Side-chain replacements in a nanobody against a bacterial thioredoxin domain

A lysine on a helix of the target, a bacterial thioredoxin domain-containing protein, placed a positive charge beside a largely nonpolar patch. This was the site for a series of nanobody variants. All structures and effects on binding were predicted by computer, and none was measured.

Target sequence: MNAPYETAQPSRAELDALRGPTLVEFGTNWCGICKAAQPLIGEALAEAPTLRHLKVEDGSGRPLGRSFGVKLWPTLIFLRDGREIARLVRPDSAAAIRDQLAQLGGGAA

Starting nanobody: QVQLVESGGGLVQPGGSLRLSCAASGRGVSTFSSWELAWFRQAPGQGLEAVATIDSYGNITYYADSVKGRFTISRDNSKNTLYLQMNSLRAEDTAVYYCAAADDGSPYLTYWGQGTLVTVSS

Predicted complex (target, then binder):
């Protein structure tokens, strides 16, 4: 989970077409709150190593984050078959993230 | 290599206070003033929780809602030390507390202490 947020981003249509669970994380590499969240996200995802996880740089004029209405960083968007089922804004515990991951993985059951 | 060592943990009654310290040493510590610093905690059987962060300018950039108004993060660059003043302690604050640091320009908290145990119990 030590990858930086990427400037390159998929289109919204590409995300909408994805199947299965995806975590899309919006943030910036200079944001202190984003940095504090990385260990929490890493702990939560250690038990979901095959989950598609996209780290996308957000900011003014960035279309993907705008299409999700992202206003604060970091924002975690939980997608199932391309549809948002939940989001976390500025999570402060691994437990909160893990709970959402359980919902995401359990949603098909 | 940089080392972070926490101290100041222990047993305290509810309502009490503790001050945690995190001393940085080793090669690379001369750039301490440019680091971003943070406290995390992990209660027994629970996941990691972010407690507070402070940037290289001394601005407090984050407090967890559960500690706001009770805990204060601070740093002393002349001593290469990070502090956490914990007041009005509650049983729920019982945890191992870790300090962590990102050196200048790093997007990651790459340096971690070993942790210090705080137990809040009557």
């Amino acid at each position: 989970m030590n990858a930086p947020y990427e400037t390159a981003q998929p289109s919204r249509a590409e995300l909408d077409a994805l199947r299965g669970p995806t975590l899309v994380e919006f943030g910036t590499n200079w944001c202190g709150i984003c940095k504090a969240a990385q260990p929490l996200i890493g702990e939560a995802l250690a038990e979901a190593p095959t989950l598609r996880h996209l780290k996308v740089e957000d900011g003014s004029g960035r279309p993907l984050g705008r299409s999700f209405g992202v206003k604060l960083w970091p924002t975690l968007i939980f997608l199932r078959d391309g549809r948002e089922i939940a989001r976390l804004v500025r999570p402060d515990s691994a437990a909160a993230i893990r709970d959402q991951l359980a919902q995401l993985g359990g949603g098909a059951a | 290599q940089v080392q972070l060592v926490e101290s100041g943990g222990g047993l305290v009654q509810p309502g009490g206070s503790l001050r945690l310290s995190c001393a940085a040493s080793g090669r690379g510590v001369s750039t301490f003033s440019s680091w971003e610093l943070a406290w995390f905690r992990q209660a027994p059987g629970q996941g990691l929780e972010a407690v507070a962060t402070i940037d290289s300018y001394g601005n407090i950039t984050y407090y967890a809602d559960s500690v706001k108004g009770r805990f204060t993060i601070s740093r002393d660059n002349s001593k290469n030390t990070l502090y956490l003043q914990m007041n009005s302690l509650r049983a729920e604050d019982t945890a191992v507390y870790y300090c962590a640091a990102a050196d200048d320009g790093s997007p990651y908290l790459t340096y971690w202490g070993q942790g210090t145990l705080v137990t809040v119990s009557s």

Residues were numbered sequentially along each chain, without an antibody scheme. In the starting model, the target lysine, K35, formed a salt bridge with binder E36 and a hydrogen bond with the backbone of binder S106. Binder F40, L48, L109 and W112 together covered target A36, P39 and L40. Binder L48, A50 and Y62 supplied hydrogen bonds in the region of target E43, D92 and A94, while CDR3 reached the target's N-terminus. Each candidate was built on and compared with the best design so far, called the template.

Y108N, in CDR3, came out far behind in the prediction. The tyrosine had rested against target N2 and A3 and hydrogen-bonded to their backbone, whereas the variant could not be placed reliably. Asparagine can also form hydrogen bonds, but it probably lacked the reach and broad surface of the ring.

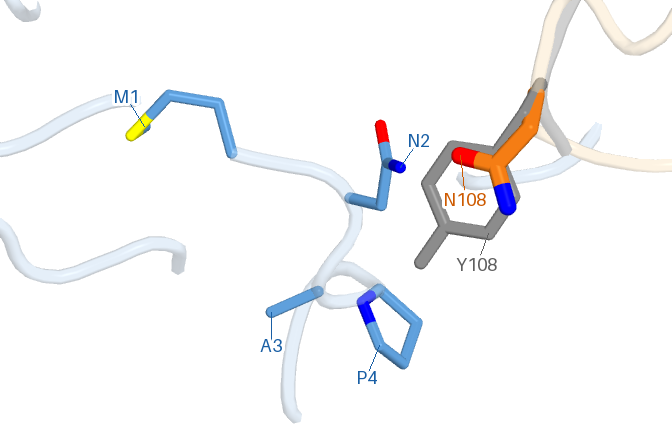
Y108N overlaid on the template's pose near target M1, N2, A3 and P4, with the old side chain gray, the new one orange and target residues blue. Each close-up shows one of several predicted models, with close polar atoms joined by dashes; some don't hold up in repeat predictions, and the text doesn't count them.

Y62H+L109W ranked far lower. In CDR2, Y62 had touched target I33 and hydrogen-bonded to target D92, while L109 in CDR3 had lain against target P39. No dependable complex emerged. Histidine may have fallen short of the aspartate, or tryptophan may have crowded the helix, but the two effects could not be separated.

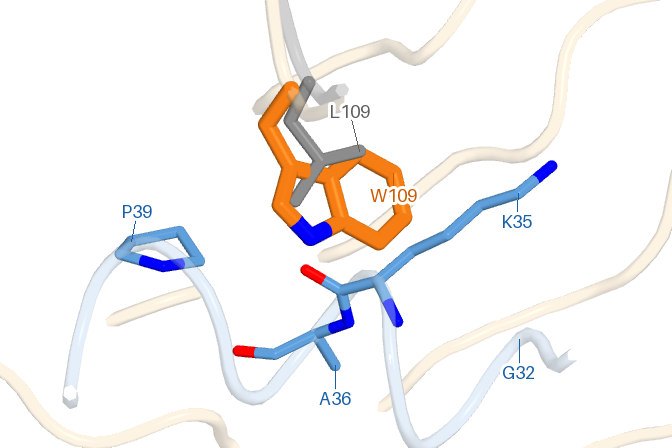
L109W overlaid on the template's pose beside target G32, K35, A36 and P39.

P107E brought a large predicted loss. This CDR3 proline had sat against target N29, and the variant's position on the target was uncertain. Proline restricts the backbone, so a flexible, charged glutamate may have cost the loop both its shape and a compact contact.

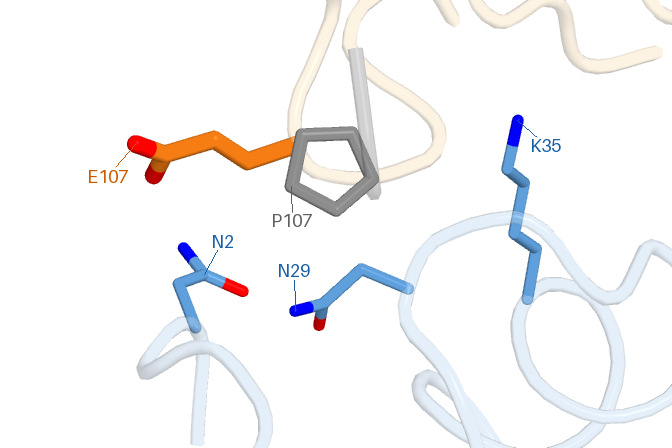
P107E overlaid on the template's pose near target N2, N29 and K35.

E36Q, in CDR1, was strongly disfavored by the calculation. The glutamate had lain along target K35 and paired with its charge, and no convincing arrangement was found with glutamine. Because the two side chains are nearly the same size, the result pointed to the negative charge as the important feature.

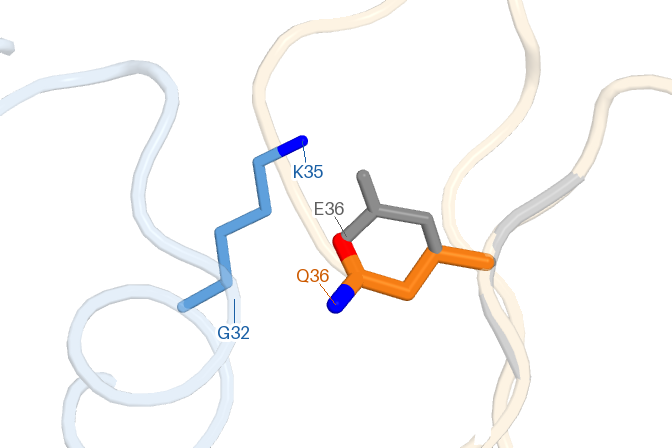
E36Q overlaid on the template's pose beside target G32 and K35.

T53V, in CDR2, ranked higher and became the template. Threonine had only grazed target A36, and valine grazed both G32 and A36. Elsewhere, binder E49 gained contact with target S93, and binder L48 lost contact with target P39. Exchanging a hydroxyl for a methyl kept the branched shape and plausibly suited these small nonpolar neighbors better.

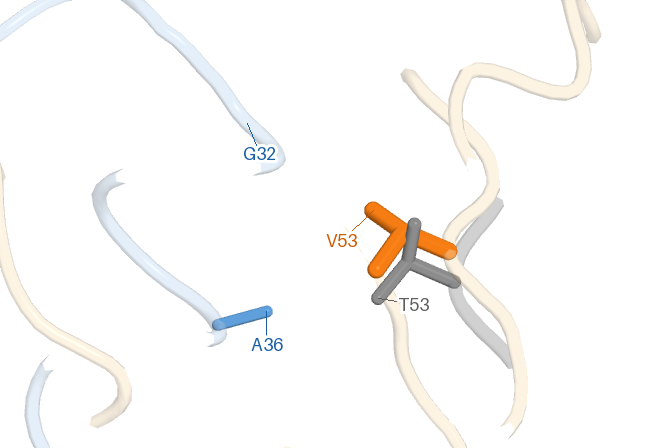
T53V beside target G32 and A36.

With E36F, the candidate fell far behind the new template in the prediction. Phenylalanine could not form the salt bridge to target K35, and the complex was left unresolved. An aromatic ring can pack against lysine, but here that was apparently no substitute for an opposite charge.

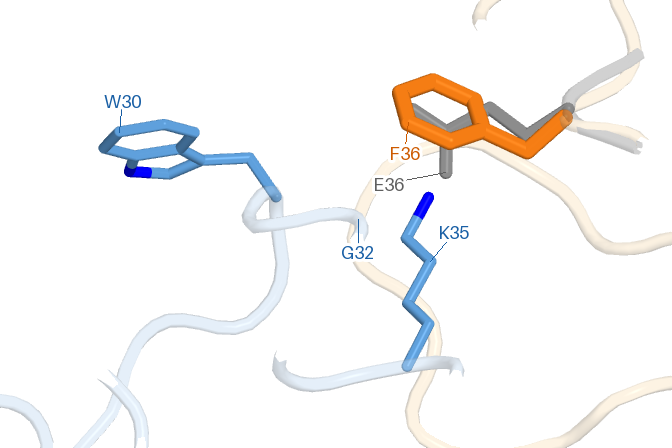
E36F overlaid on the template's pose near target W30, G32 and K35.

E36F+T61I was far inferior by the score. T61, in CDR2, had just brushed target I33, and the model was too uncertain to show what isoleucine did. Removing the acidic partner of target K35 had already been costly alone, so this pair said little about position 61.

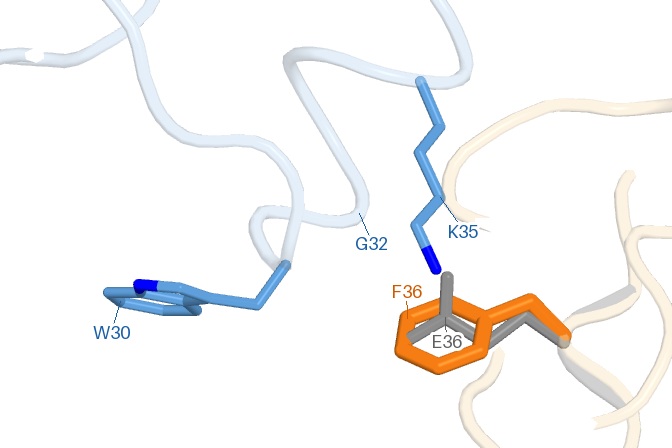
E36F from the paired replacement, overlaid on the template's pose near target W30, G32 and K35.

V53T+P107Q produced a large predicted loss, with no reliable placement. It returned a hydroxyl to the position near target G32 and A36 and removed the proline that met target N29. Earlier candidates gave grounds to suspect both replacements, and neither could be singled out.

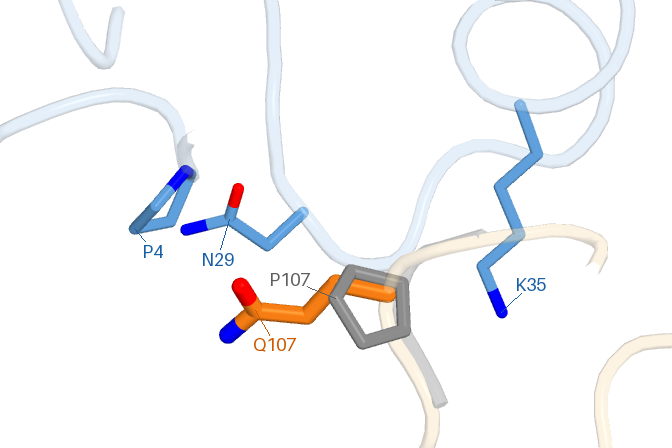
P107Q near target P4, N29 and K35.

T61I+T110D came out far ahead in the prediction, and both replacements joined V53 in the template. Where T61 had barely reached target I33, I61 packed against target G32, and binder L48 regained target P39. Glycine leaves a helix surface exposed, which a larger nonpolar side chain could plausibly cover. Position 110, in CDR3, made no persistent target contact before or after, so contacts did not explain any contribution from the aspartate. The gain could only be assigned to the pair.

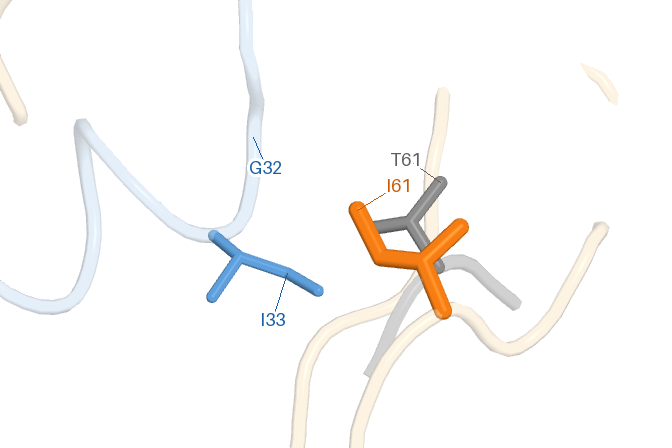
T61I beside target G32 and I33.

P107Y ranked far lower than this template. Tyrosine kept the contact with target N29 and added target P4, but binder L109 lost the contact it now had with target K35. The extra surface apparently did not compensate for disturbing a loop that proline had helped to shape.

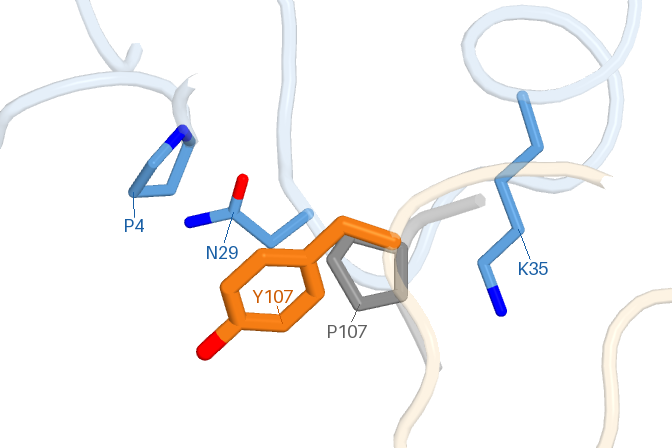
P107Y near target P4, N29 and K35.

The calculation disfavored S106T, in CDR3. The residue's backbone still hydrogen-bonded to target K35, and binder Y108 gained a hydrogen bond to the backbone of target A3. However, binder L48 came away from target P39, and binder L109 from target K35. The added methyl may have shifted the loop, trading nonpolar packing for a less useful polar contact.

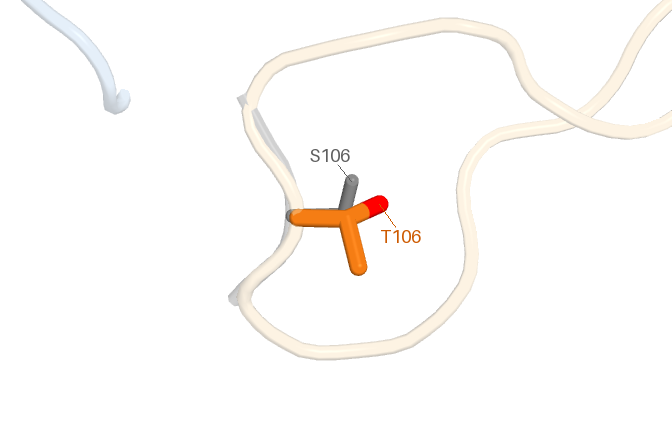
S106T, with no target residue close enough to be drawn.

V53T, this time alone, was far inferior by the score. Threonine kept a light touch on target A36 but not on G32, and binder I61 also lost its packing against that glycine. This suggested that V53 and I61 worked as one nonpolar surface, which could explain why the reversal cost more than the original replacement had gained.

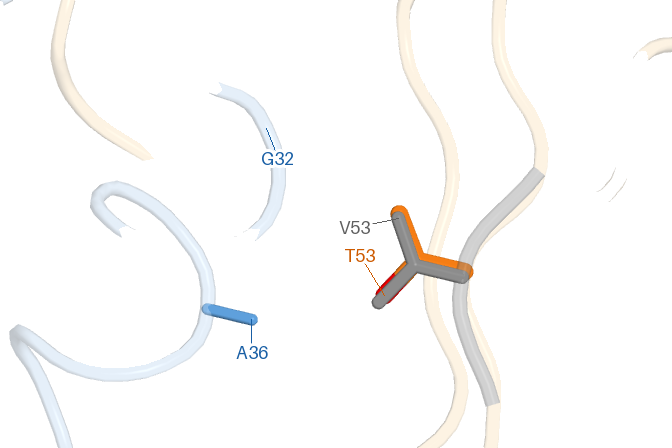
V53T beside target G32 and A36.

E36H+Y108V ended far behind in the prediction and gave no trustworthy complex. Histidine, being mostly neutral, was unlikely to replace glutamate as a partner for target K35. Valine had neither the ring that lay on target N2 and A3 nor a hydroxyl to bond with the N2 backbone. Either change might have been enough.

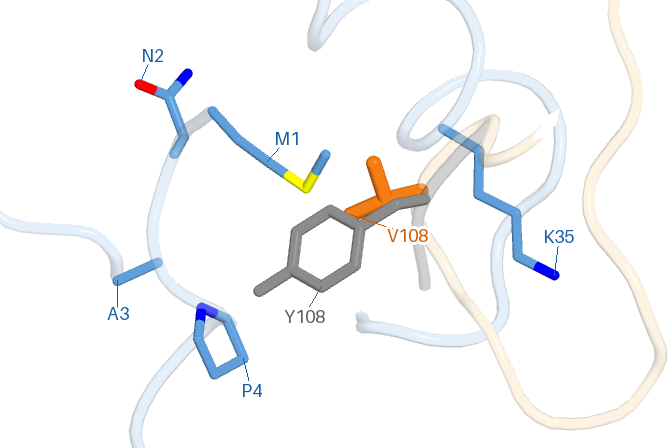
Y108V overlaid on the template's pose near target M1, N2, A3, P4 and K35.

For A102Q, in CDR3, the predicted loss was large. Alanine had made only glancing contact with target K35, and the variant could not be positioned with confidence. One possibility was that the longer glutamine intruded on the space around the lysine.

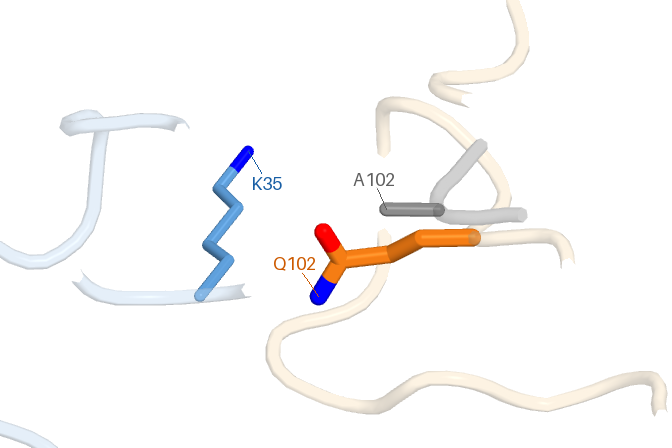
A102Q beside target K35.

D110W was heavily disfavored by the calculation. Aspartate had made no lasting target contact, whereas tryptophan packed against target K35 and P39 and hydrogen-bonded to the K35 backbone. Binder Y108 also picked up target Y5, N29 and Q38. In exchange, Y108 lost its hydrogen bond to target N2, and target K35 lost its hydrogen bond with binder S106 and its packing with binder L109. The bulky ring seemed to have rearranged CDR3 at the expense of more valuable contacts, although the missing negative charge may also have mattered.

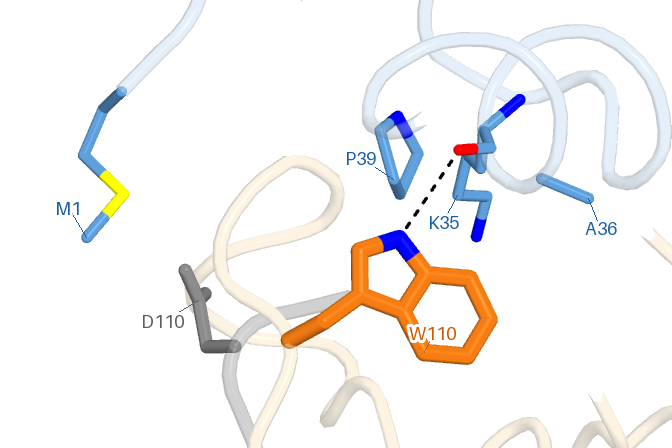
D110W near target M1, K35, A36 and P39.

E36F+P107Y ranked far lower, and its placement was uncertain. It removed both the salt bridge to target K35 and the proline against target N29. Each replacement had been a large predicted loss alone, and there was no sign that one compensated for the other.

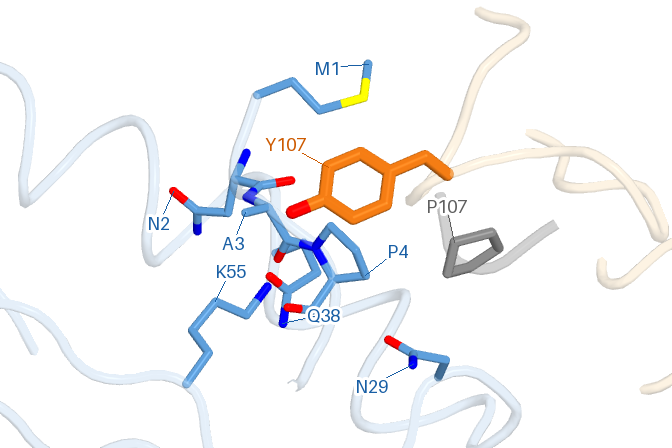
P107Y overlaid on the template's pose near the target's N-terminal residues, N29, Q38 and K55.

G105D+P107Y came out far behind in the prediction. G105, in CDR3, had held no stable contact with the target, and the variant gave no dependable structure to examine. Losing glycine may have strained the loop, but P107Y alone could have accounted for the result.

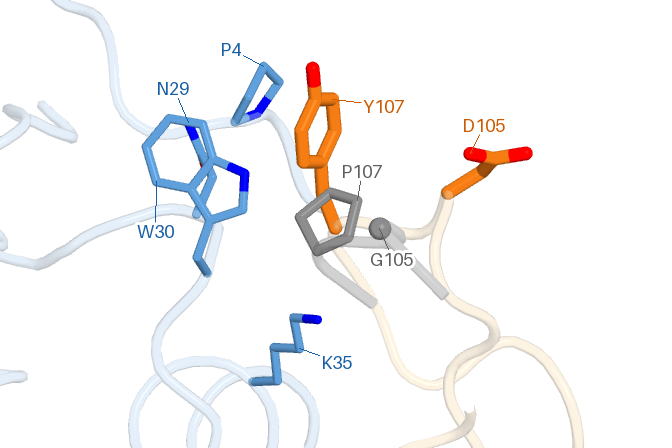
G105D+P107Y near target P4, N29, W30 and K35.

The best design overall carried T53V+T61I+T110D. It ranked far higher than the start, and its interface was predicted with moderate confidence.

Final nanobody: QVQLVESGGGLVQPGGSLRLSCAASGRGVSTFSSWELAWFRQAPGQGLEAVAVIDSYGNIIYYADSVKGRFTISRDNSKNTLYLQMNSLRAEDTAVYYCAAADDGSPYLDYWGQGTLVTVSS

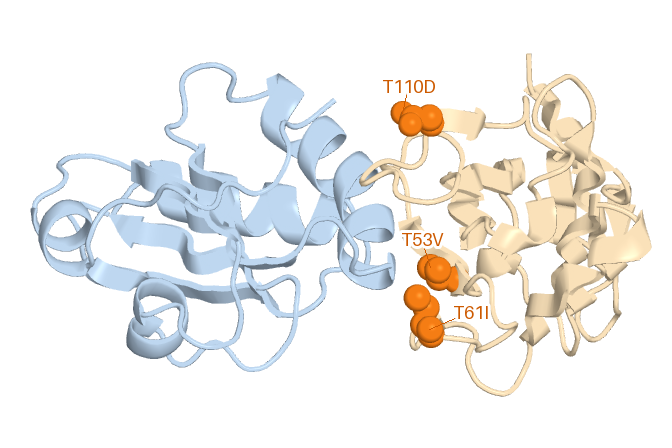
The final complex, with the target pale blue, the binder pale orange and the side chains of T53V+T61I+T110D as orange spheres.

Taken together, the predictions favored a binder that surrounded target K35 with an acidic E36, a small A102, the backbone of S106 and a nonpolar L109. They favored proline at binder position 107 against target N29, and tyrosine at 108 to reach the target's N-terminal backbone. Near target G32 and A36, they preferred branched nonpolar side chains: valine at 53 and isoleucine at 61, the latter favored only as a pair with D110. Binder F40, L48 and W112 covered the patch around target P39, and binder A50 and Y62 hydrogen-bonded to target D92, though none of these was varied alone. The predictions argued against removing the charge at 36, shortening 108, replacing the proline at 107, restoring a hydroxyl at 53, or adding bulk at 102, 106 or 110, even when a larger side chain made new contacts.